# Designing a minibinder for Nautilia peptidoglycan peptidase

The target is a peptidoglycan peptidase from Nautilia.

Target sequence: MESKYKKIILPFLFFLLHANPTLKTGDIILRKEKNLLSDMFSQIDPCGYSHAGIIVIKDKIPYVLNIEYETTGKNLKLIKMKNFLSSTSKYIILSPNFKLDNKKLQNIINSIQKENIKFDIELSLNNKKLYCTELVDYIYYKLIHKHIYAYLYDFRNKKIITVKSLLKSKYFFKIK

Starting binder: NREKLLRLAEYYYRKTTDPEDRRIARVMIRALRQGDITPDEYDFMVRYFRSEAADGDDEELEEFFQ

Backbone model:
């Protein structure tokens, strides 16, 4: 009885260890894609990635909330993760190492989607425009009243949040 | 006009002393020579150089924008 139980549990445990990690709302996704803007941004504080977004689970489907440059239409987009990754060469997912208030986070995300926020070409902090990394930090700042970036990077006499600064954050760990 | 923008990017590549700006300019030059530029990408590059012109006192950059 006990020997048979150990035999059954061991294969089951092995299967669970090879399963993909479960995604949740608040996980950060970083990507590198083959396009001009991605190639330009990847030259700034390089780490192999050029874009950032926040995962949002809706009806068990992963979406990505992100901000992209577009001359027309809405810059802040909530798109299916499959579509977000359709043109990427690689990606990574970071999960917070602290407990999230899921209801508060969802309320913040819903509020931000109503704001019609524009992409910040100037890469300036503290204006009504955001760039991809600033969007991620903005949401988490509203949630926990702390900035989640590891450092501010000096670029063109401005302080910016780089993708590398998110990757090196003490508030997150890689889940794949 | 992509040809004018290419000449501007090549000028900036030669003039800039910032290694990051030089690498960014090289990326833009490569893309402009290949010709696979969407309207949004073109507009972004124009705004990028317009912002750089506003930060500096560079008559060549300012002249491009009139």
């Amino acid at each position: 009885m006990e020997s048979k139980y150990k035999k059954i549990i061991l294969p089951f445990l092995f299967f669970l260890l090879h399963a993909n990690p479960t995604l949740k709302t608040g996980d950060i996704i970083l990507r590198k894609e083959k396009n001009l803007l991605s190639d330009m941004f990847s030259q700034i504080d390089p780490c192999g990635y050029s874009h950032a977004g926040i995962i949002v689970i809706k009806d068990k489907i992963p979406y990505v909330l992100n901000i992209e440059y577009e001359t027309t239409g809405k810059n802040l987009k909530l798109i299916k993760m499959k579509n977000f990754l359709s043109s990427t060469s690689k990606y990574i997912i970071l999960s917070p190492n602290f407990k999230l208030d899921n209801k508060k986070l969802q309320n913040i995300i819903n509020s931000i989607q109503k704001e019609n926020i524009k992409f910040d070409i100037e890469l300036s902090l503290n204006n009504k425009k955001l760039y991809c990394t600033e969007l991620v930090d903005y949401i988490y700042y509203k949630l926990i009243h702390k900035h989640i970036y590891a450092y501010l990077y000096d670029f063109r006499n401005k302080k910016i949040i780089t993708v590398k600064s998110l990757l090196k954050s003490k508030y997150f760990f890689k889940i794949k | 006009n992509r040809e004018k923008l290419l000449r501007l990017a090549e000028y900036y590549y030669r003039k800039t002393t910032d290694p990051e700006d030089r690498r960014i300019a090289r990326v833009m030059i490569r893309a402009l020579r290949q010709g696979d530029i969407t309207p949004d990408e073109y507009d972004f590059m124009v705004r990028y150089f317009r912002s750089e012109a506003a930060d500096g006192d560079d008559e060549e950059l300012e002249e491009f924008f009139q």

All structures and binding effects described here come from computation, not measurement.

## The contact faces of helices 2 and 3

Does R23I+I24V+M28L+E52A improve on the starting design, the first parent? No, predicted binding is far worse. In the parent, binder Arg23 hydrogen-bonds to the backbone of target Gln43, binder Ile24 and Met28 lie against target Met40, and binder Glu52 forms a salt bridge with target Arg156. The mutant cannot be placed reliably on the target, so which change matters is unknown.

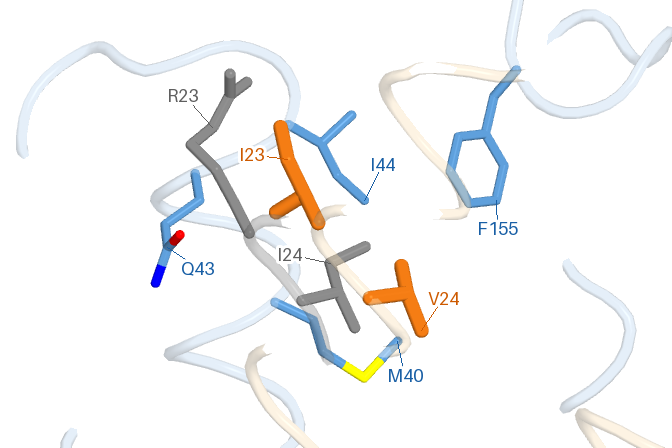
I24V and R23I near target Met40, Gln43, Ile44 and Phe155, with old side chains gray, new ones orange and target residues blue. These views use one predicted model apiece and draw its polar contacts as dashes; a bond that most other predictions lack is treated as absent in the text.

Does D21E+I37N+Y48F+G56D leave binding better or worse than the parent's? Better, by prediction, and this mutant becomes the parent. The binder's longer Glu21 rests against target Arg156, which its aspartate only grazed. Binder Phe48, lacking the tyrosine hydroxyl, stays against that arginine but leaves target Met40, while binder positions 37 and 56 still make little or no contact. An acid reaching a positive side chain may help, though no edit is isolated.

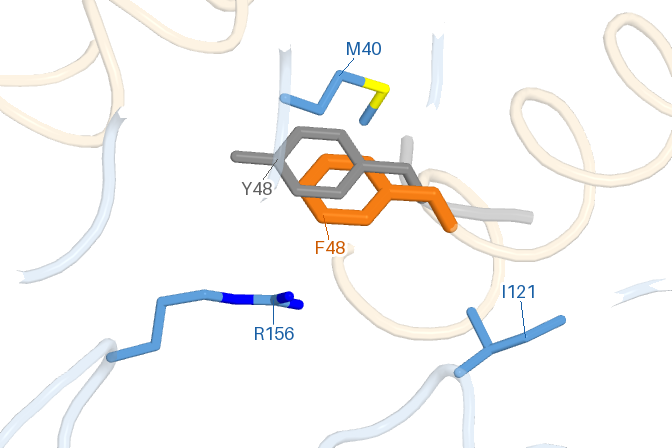
Y48F with target Met40, Ile121 and Arg156.

Is E21Q+R23V+D43E+D55H good or bad news for binding? Bad news: predicted binding suffers greatly. The replaced side chains supplied contact with target Arg156, hydrogen bonds to target Gln43 and Tyr69, and a salt bridge to target Lys158. Disturbing so much polar chemistry may be costly, but there is no dependable model of the mutant complex to check.

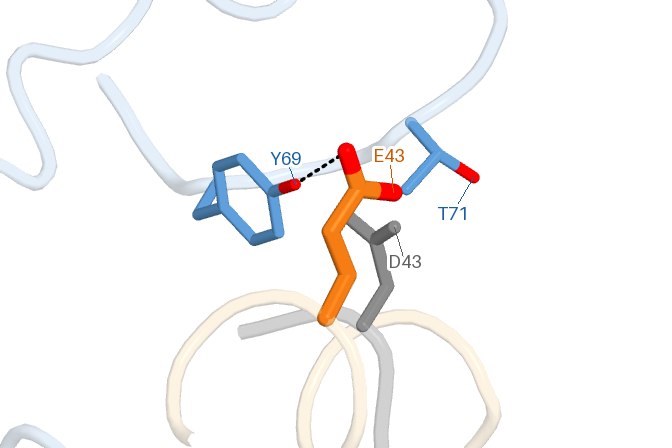
D43E beside target Tyr69 and Thr71.

What does M28Q+F44I do to affinity? It sharply lowers predicted affinity. The parent's Phe44 sits among target Leu37, Met40, Phe41, Tyr69 and Ile121, and its Met28 also touches target Met40. A smaller, branched isoleucine and a polar glutamine plausibly suit this hydrophobic patch poorly, although the mutant's position is too uncertain to show it.

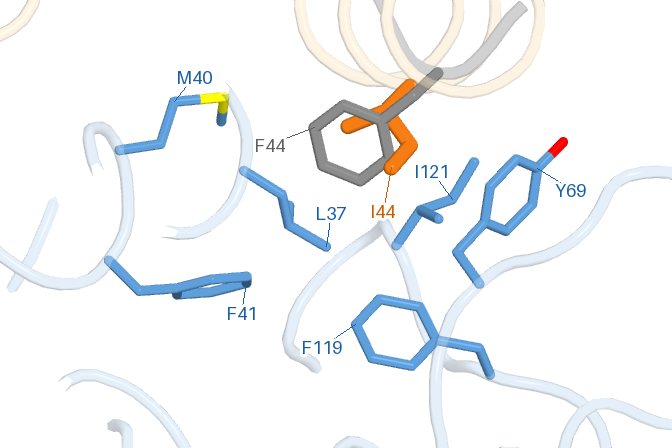
F44I among target Leu37, Met40, Phe41, Tyr69, Phe119 and Ile121.

Does E52W+D55V help or harm binding? Neither, really, in the prediction, so the parent stays. Salt bridges to target Arg156 and Lys158 disappear. In exchange, binder Trp52 lies against target Leu123 and Phe155 and makes a backbone hydrogen bond to target Arg156, while binder Phe48 gains contact with target Met40. The new packing may offset the lost charge pairs.

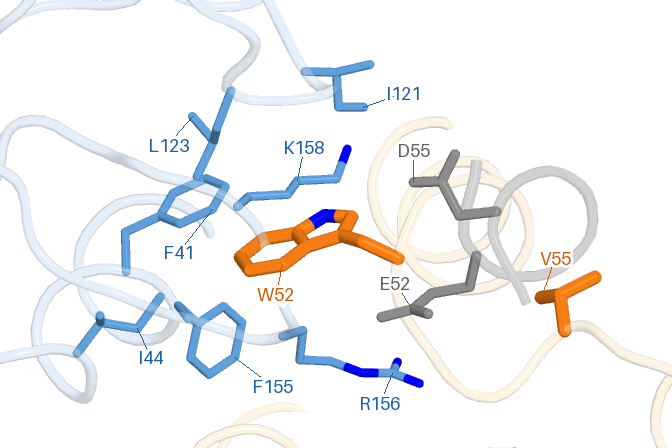
E52W and D55V near target Leu123, Phe155, Arg156 and Lys158.

## The hydrophobic patch around target Met40

Does I24F+D40R+F44L+F48E represent an improvement in binding? No, a large predicted regression. Binder Phe24 keeps the isoleucine's partners, but binder Leu44 retains only target Leu37. Binder Arg40 trades hydrogen bonds with target Thr71 for one to the backbone of target Tyr69. Binder Glu48 gains a salt bridge to target Arg156, apparently too little to make up for the losses.

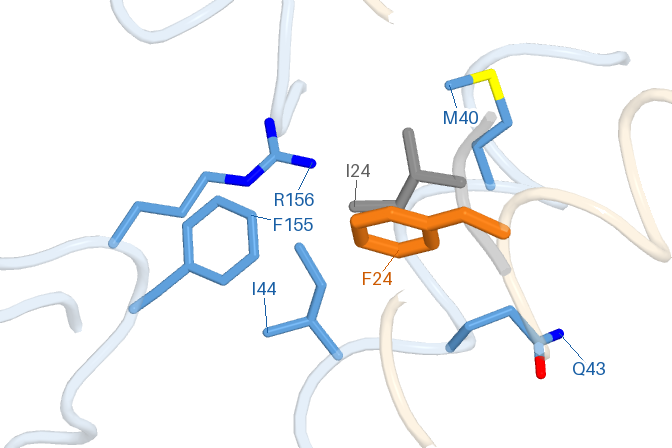
I24F with target Met40, Gln43, Ile44 and Phe155.

Is binding better or worse with V27T+E41D+F44M+F48M? It is predicted to be worse. Binder Met44 reaches target Leu37 and Tyr69 but misses Met40, Phe41 and Ile121 in the same patch, and binder Thr27 loses target Gln43. Binder Asp41 still touches target Leu36, and binder Met48 shifts from target Arg156 to Met40. Thinner coverage of the patch is a likely cost.

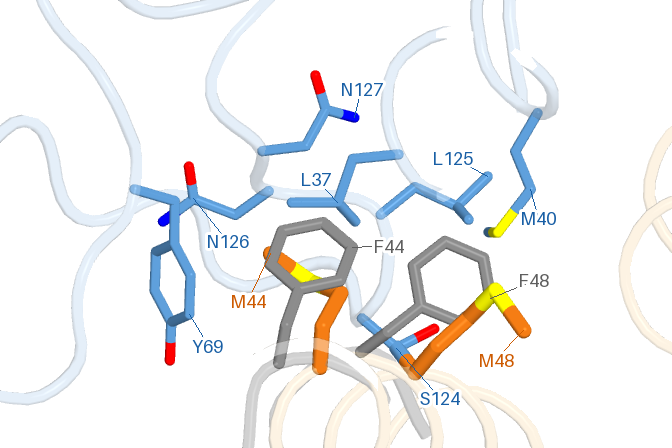
F44M and F48M with target residues including Leu37, Met40 and Tyr69.

Is D43S+F44L+M45A+E62A good or bad news for binding? Bad news, with a large computed drop. The binder's short Ser43 loses the hydrogen bond to target Tyr69, its Leu44 gives up target Met40 and Phe41, and its Ala45 no longer reaches target Leu36. Binder position 62 has no lasting contact either way. Shrinking neighboring side chains probably leaves helix 3 fitting loosely.

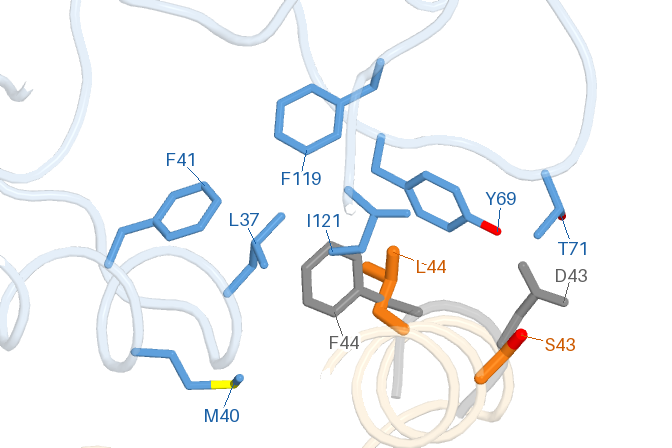
F44L and D43S near target Leu37, Met40, Phe41, Tyr69 and Thr71.

What does E21L+F44M do to affinity? It leaves predicted affinity about unchanged, and the parent is kept. Binder Leu21 still lies against target Arg156, which gains a salt bridge from binder Asp18. This time binder Met44 spans target Leu36, Leu37, Met40, Tyr69 and Ile121. Flexible methionine seems able to stand in for the ring when its surroundings let it cover the patch.

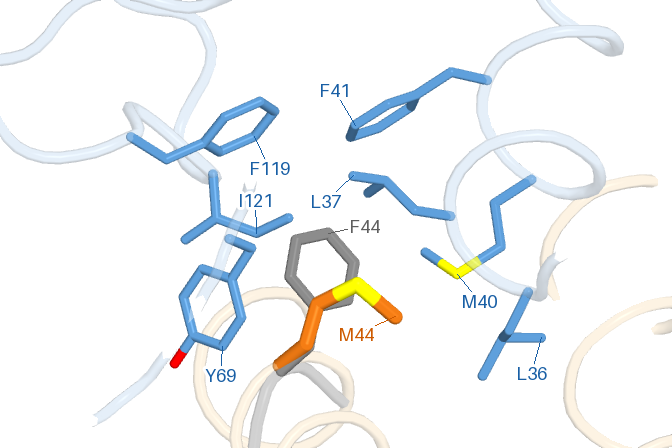
F44M among target Leu36, Leu37, Met40, Phe41, Tyr69 and Ile121.

## The polar rim and its neighbors

Does E20D+F49L help or harm binding? It helps predicted binding, and both edits pass into the new parent. Binder Asp20 keeps the hydrogen bond to target Tyr153 and loses one to the backbone of target Asp45. Both it and binder Glu21 now touch target Phe155. The shorter acid may fit more snugly, but binder Leu49, despite making no stable target contact, could contribute indirectly.

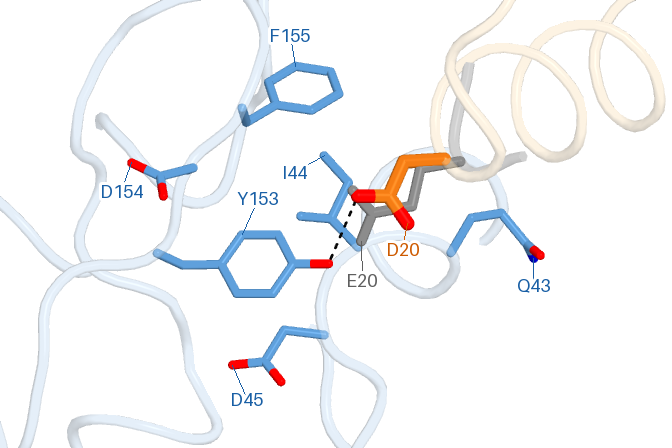
E20D near target Asp45, Tyr153 and Phe155.

Is R23A+D40E+E41D+D43A an improvement in binding? No, it is a predicted regression. Each edit removes a hydrogen bond to the target: to the Gln43 backbone, Thr71, the Leu36 backbone and Tyr69, respectively. D40E and E41D preserve charge, which suggests that their hydrogen bonds depend on side-chain length too.

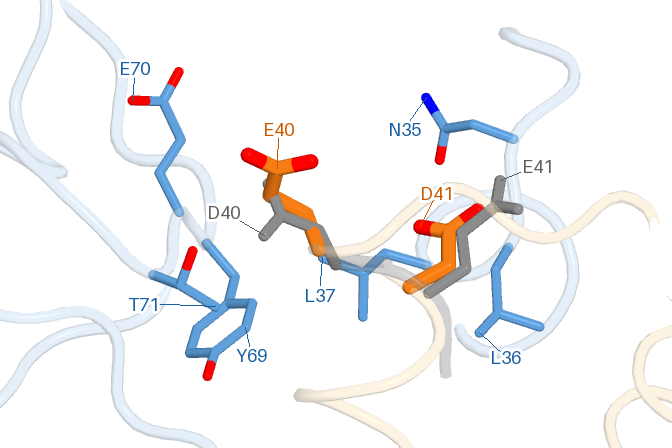
D40E and E41D near target Leu36, Tyr69 and Thr71.

Does E21A+R23Y+A31V+S51D leave binding better or worse? Much worse, by prediction. The edits shorten binder Glu21 beside target Phe155 and Arg156, replace the arginine bonded to target Gln43, add bulk beside target Leu36, and put an acid near target Glu122. Any of these could hurt, and with no trustworthy bound arrangement the cause stays open.

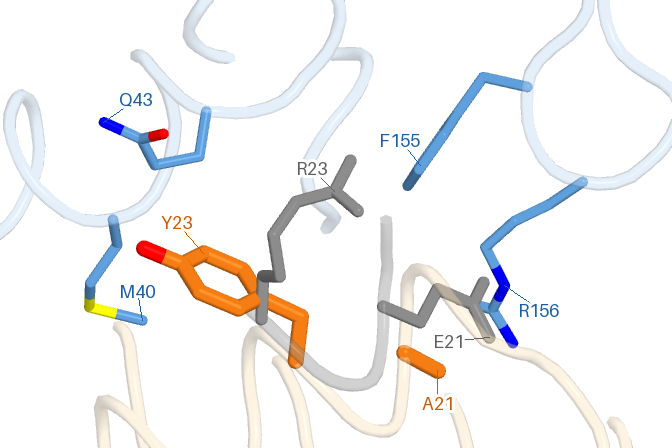
R23Y and E21A with target Met40, Gln43, Phe155 and Arg156.

Is V27L+N37L+D43E+F48M good or bad news for binding? Bad news: modelled binding falls steeply. Binder Leu27 and Leu37 have much the same contacts as their predecessors. Binder Glu43, however, loses the hydrogen bond to target Tyr69, and binder Met48 loses close contact with target Met40 and Arg156. These losses are the likelier causes, though neither is tested alone.

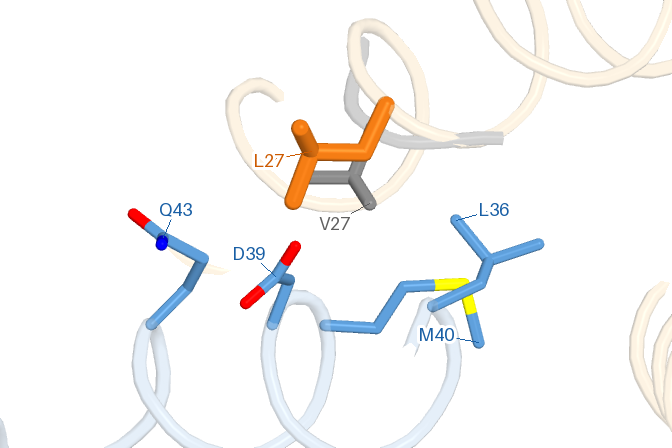
V27L beside target Leu36, Asp39, Met40 and Gln43.

## Helix 3 and the edges of the interface

What does S51Y+D55E do to affinity? Predicted affinity stays about level, so neither edit is kept. Binder Tyr51 reaches farther than serine, lying against target Glu122 and Lys158 and hydrogen-bonding to the lysine, while binder Glu55 only brushes the target. Added contacts do not guarantee a predicted gain.

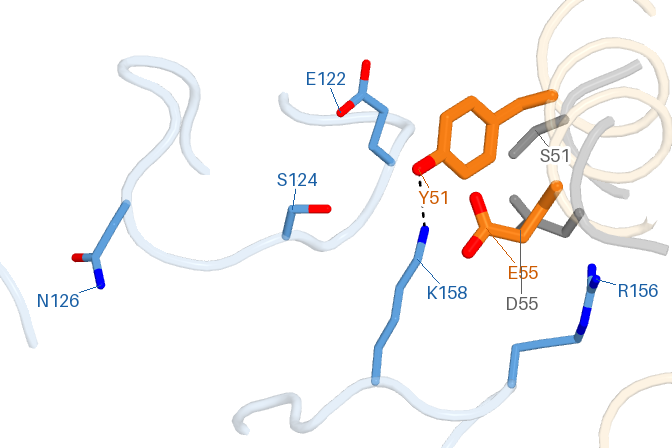
S51Y and D55E near target Glu122, Arg156 and Lys158.

Does A9V+N37L+S51Y+E52I help or harm binding? It is predicted to help, making this mutant the parent. Leu37 in the binder's loop settles against target Leu36, and binder Tyr51 again bonds to target Lys158. Binder Ile52 keeps contact with target Arg156, while binder Asp56 takes over the salt bridge. Binder Val9 makes no lasting target contact. Extra nonpolar packing with charge pairing preserved may explain the gain, but N37L and S51Y each appeared earlier in mutants that did not improve, so credit stays with the combination.

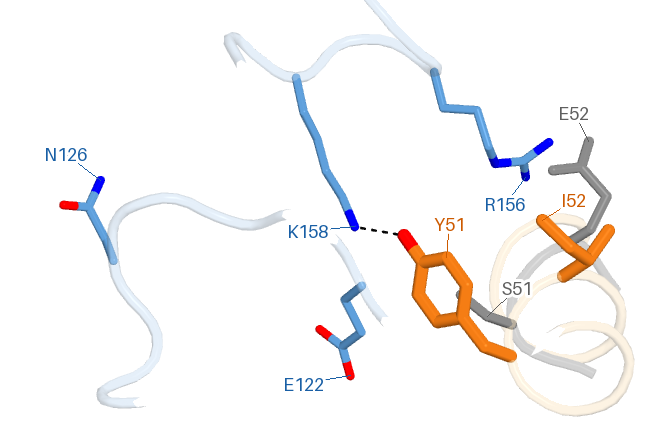
S51Y and E52I near target Glu122, Asn126, Arg156 and Lys158.

Does D20E+D40E+D43Q+F48E improve binding? No, the prediction is far worse. Binder Glu20 regains the bond to the backbone of target Asp45, but binder Glu40 loses the backbone bond to target Thr71, and binder Gln43 loses hold of target Tyr69 and Thr71. Binder Glu48 leaves target Met40 and Ile121 for target Ser124 and Leu125, perhaps because a charge suits that nonpolar surface poorly.

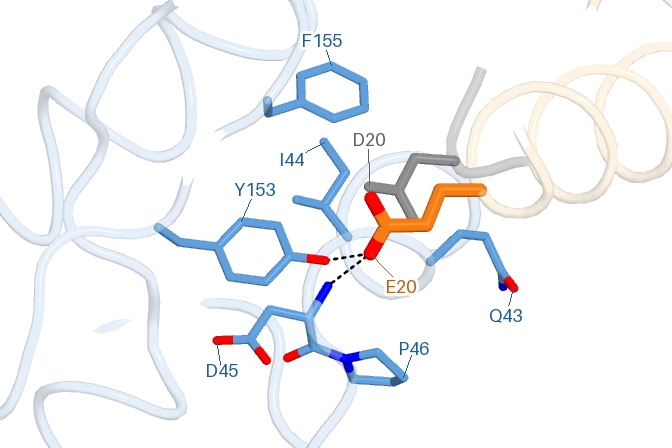
D20E near target Asp45, Tyr153 and Phe155.

Is binding better or worse with F44L+M45A+I52V+D55E? Worse, as computed. Binder Leu44 loses target Met40, Phe41 and Phe119, and binder Ala45 hardly reaches target Leu36. Binder Val52 stays against target Arg156, and binder Glu55 adds a salt bridge to target Lys158. The extra charge pair apparently cannot repay the lost hydrophobic contact.

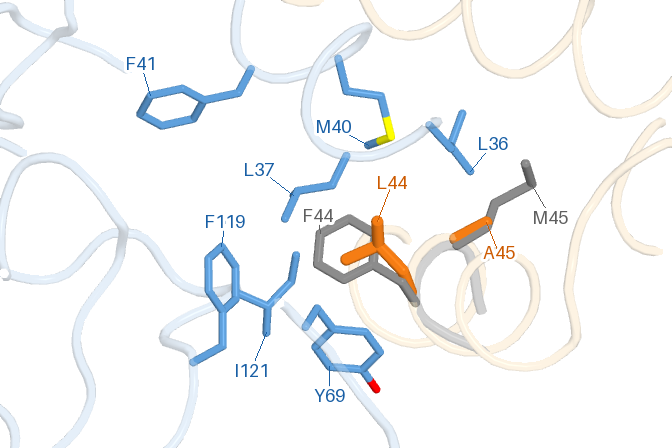
F44L and M45A with target Leu36, Met40, Phe41 and Phe119.

Is L8A+T17D good or bad news for binding? It is neutral news: predicted binding is about the same, and the parent stands. Neither binder position 8, in helix 1, nor 17, in a loop, keeps contact with the target before or after, which probably explains the small consequence.

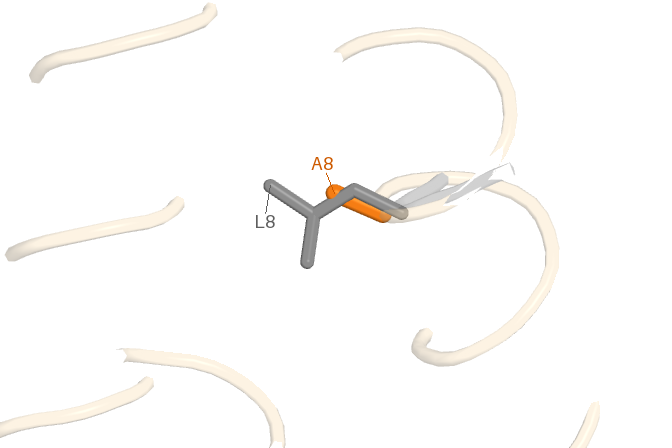
L8A, with no target residue near enough to draw.

## What the target wants from a binder

The best design carries A9V+E20D+D21E+I37L+Y48F+F49L+S51Y+E52I+G56D. It is predicted to bind far better than the start, with a confidently modelled interface.

Final binder: NREKLLRLVEYYYRKTTDPDERRIARVMIRALRQGDLTPDEYDFMVRFLRYIAADDDDEELEEFFQ

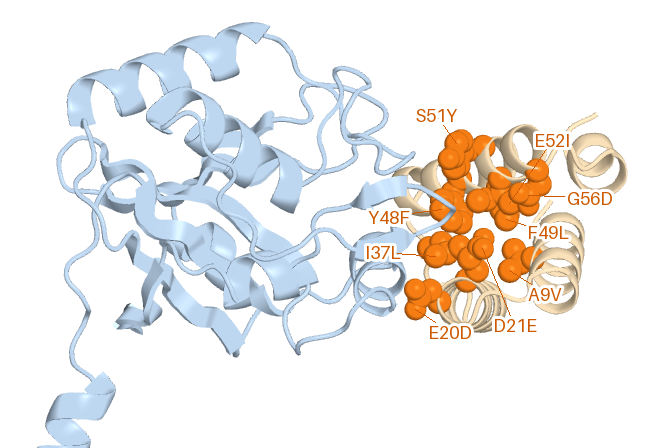
The final complex, with the target pale blue, the binder pale orange and side chains changed from the start as orange spheres.

The predictions favor a well-filled hydrophobic center. Binder Phe44 covers target Leu37, Met40, Phe41, Tyr69, Phe119 and Ile121. Around it, binder Ile24, Val27, Met28 and Phe48 meet target Met40, while binder Leu37 and Met45 meet target Leu36.

At the rim, they favor polar side chains of the proper reach: binder Asp40 for target Thr71, binder Asp43 and the never-edited Arg47 for target Tyr69, binder Arg23 for the backbone of target Gln43, and binder Asp20 for target Tyr153. The edge at target Arg156 and Lys158 appears more tolerant. The best design meets it with acids at positions 21, 55 and 56, alongside Tyr51 and Ile52.

The predictions disfavor leucine or isoleucine at binder position 44, where methionine holds level in only one setting. They also disfavor alanine at 45, glutamate or methionine at 48, and replacing binder Arg23, Asp40, Glu41 or Asp43, even when one acid replaces another. Since every mutant combines edits, these preferences are inferred from recurring patterns.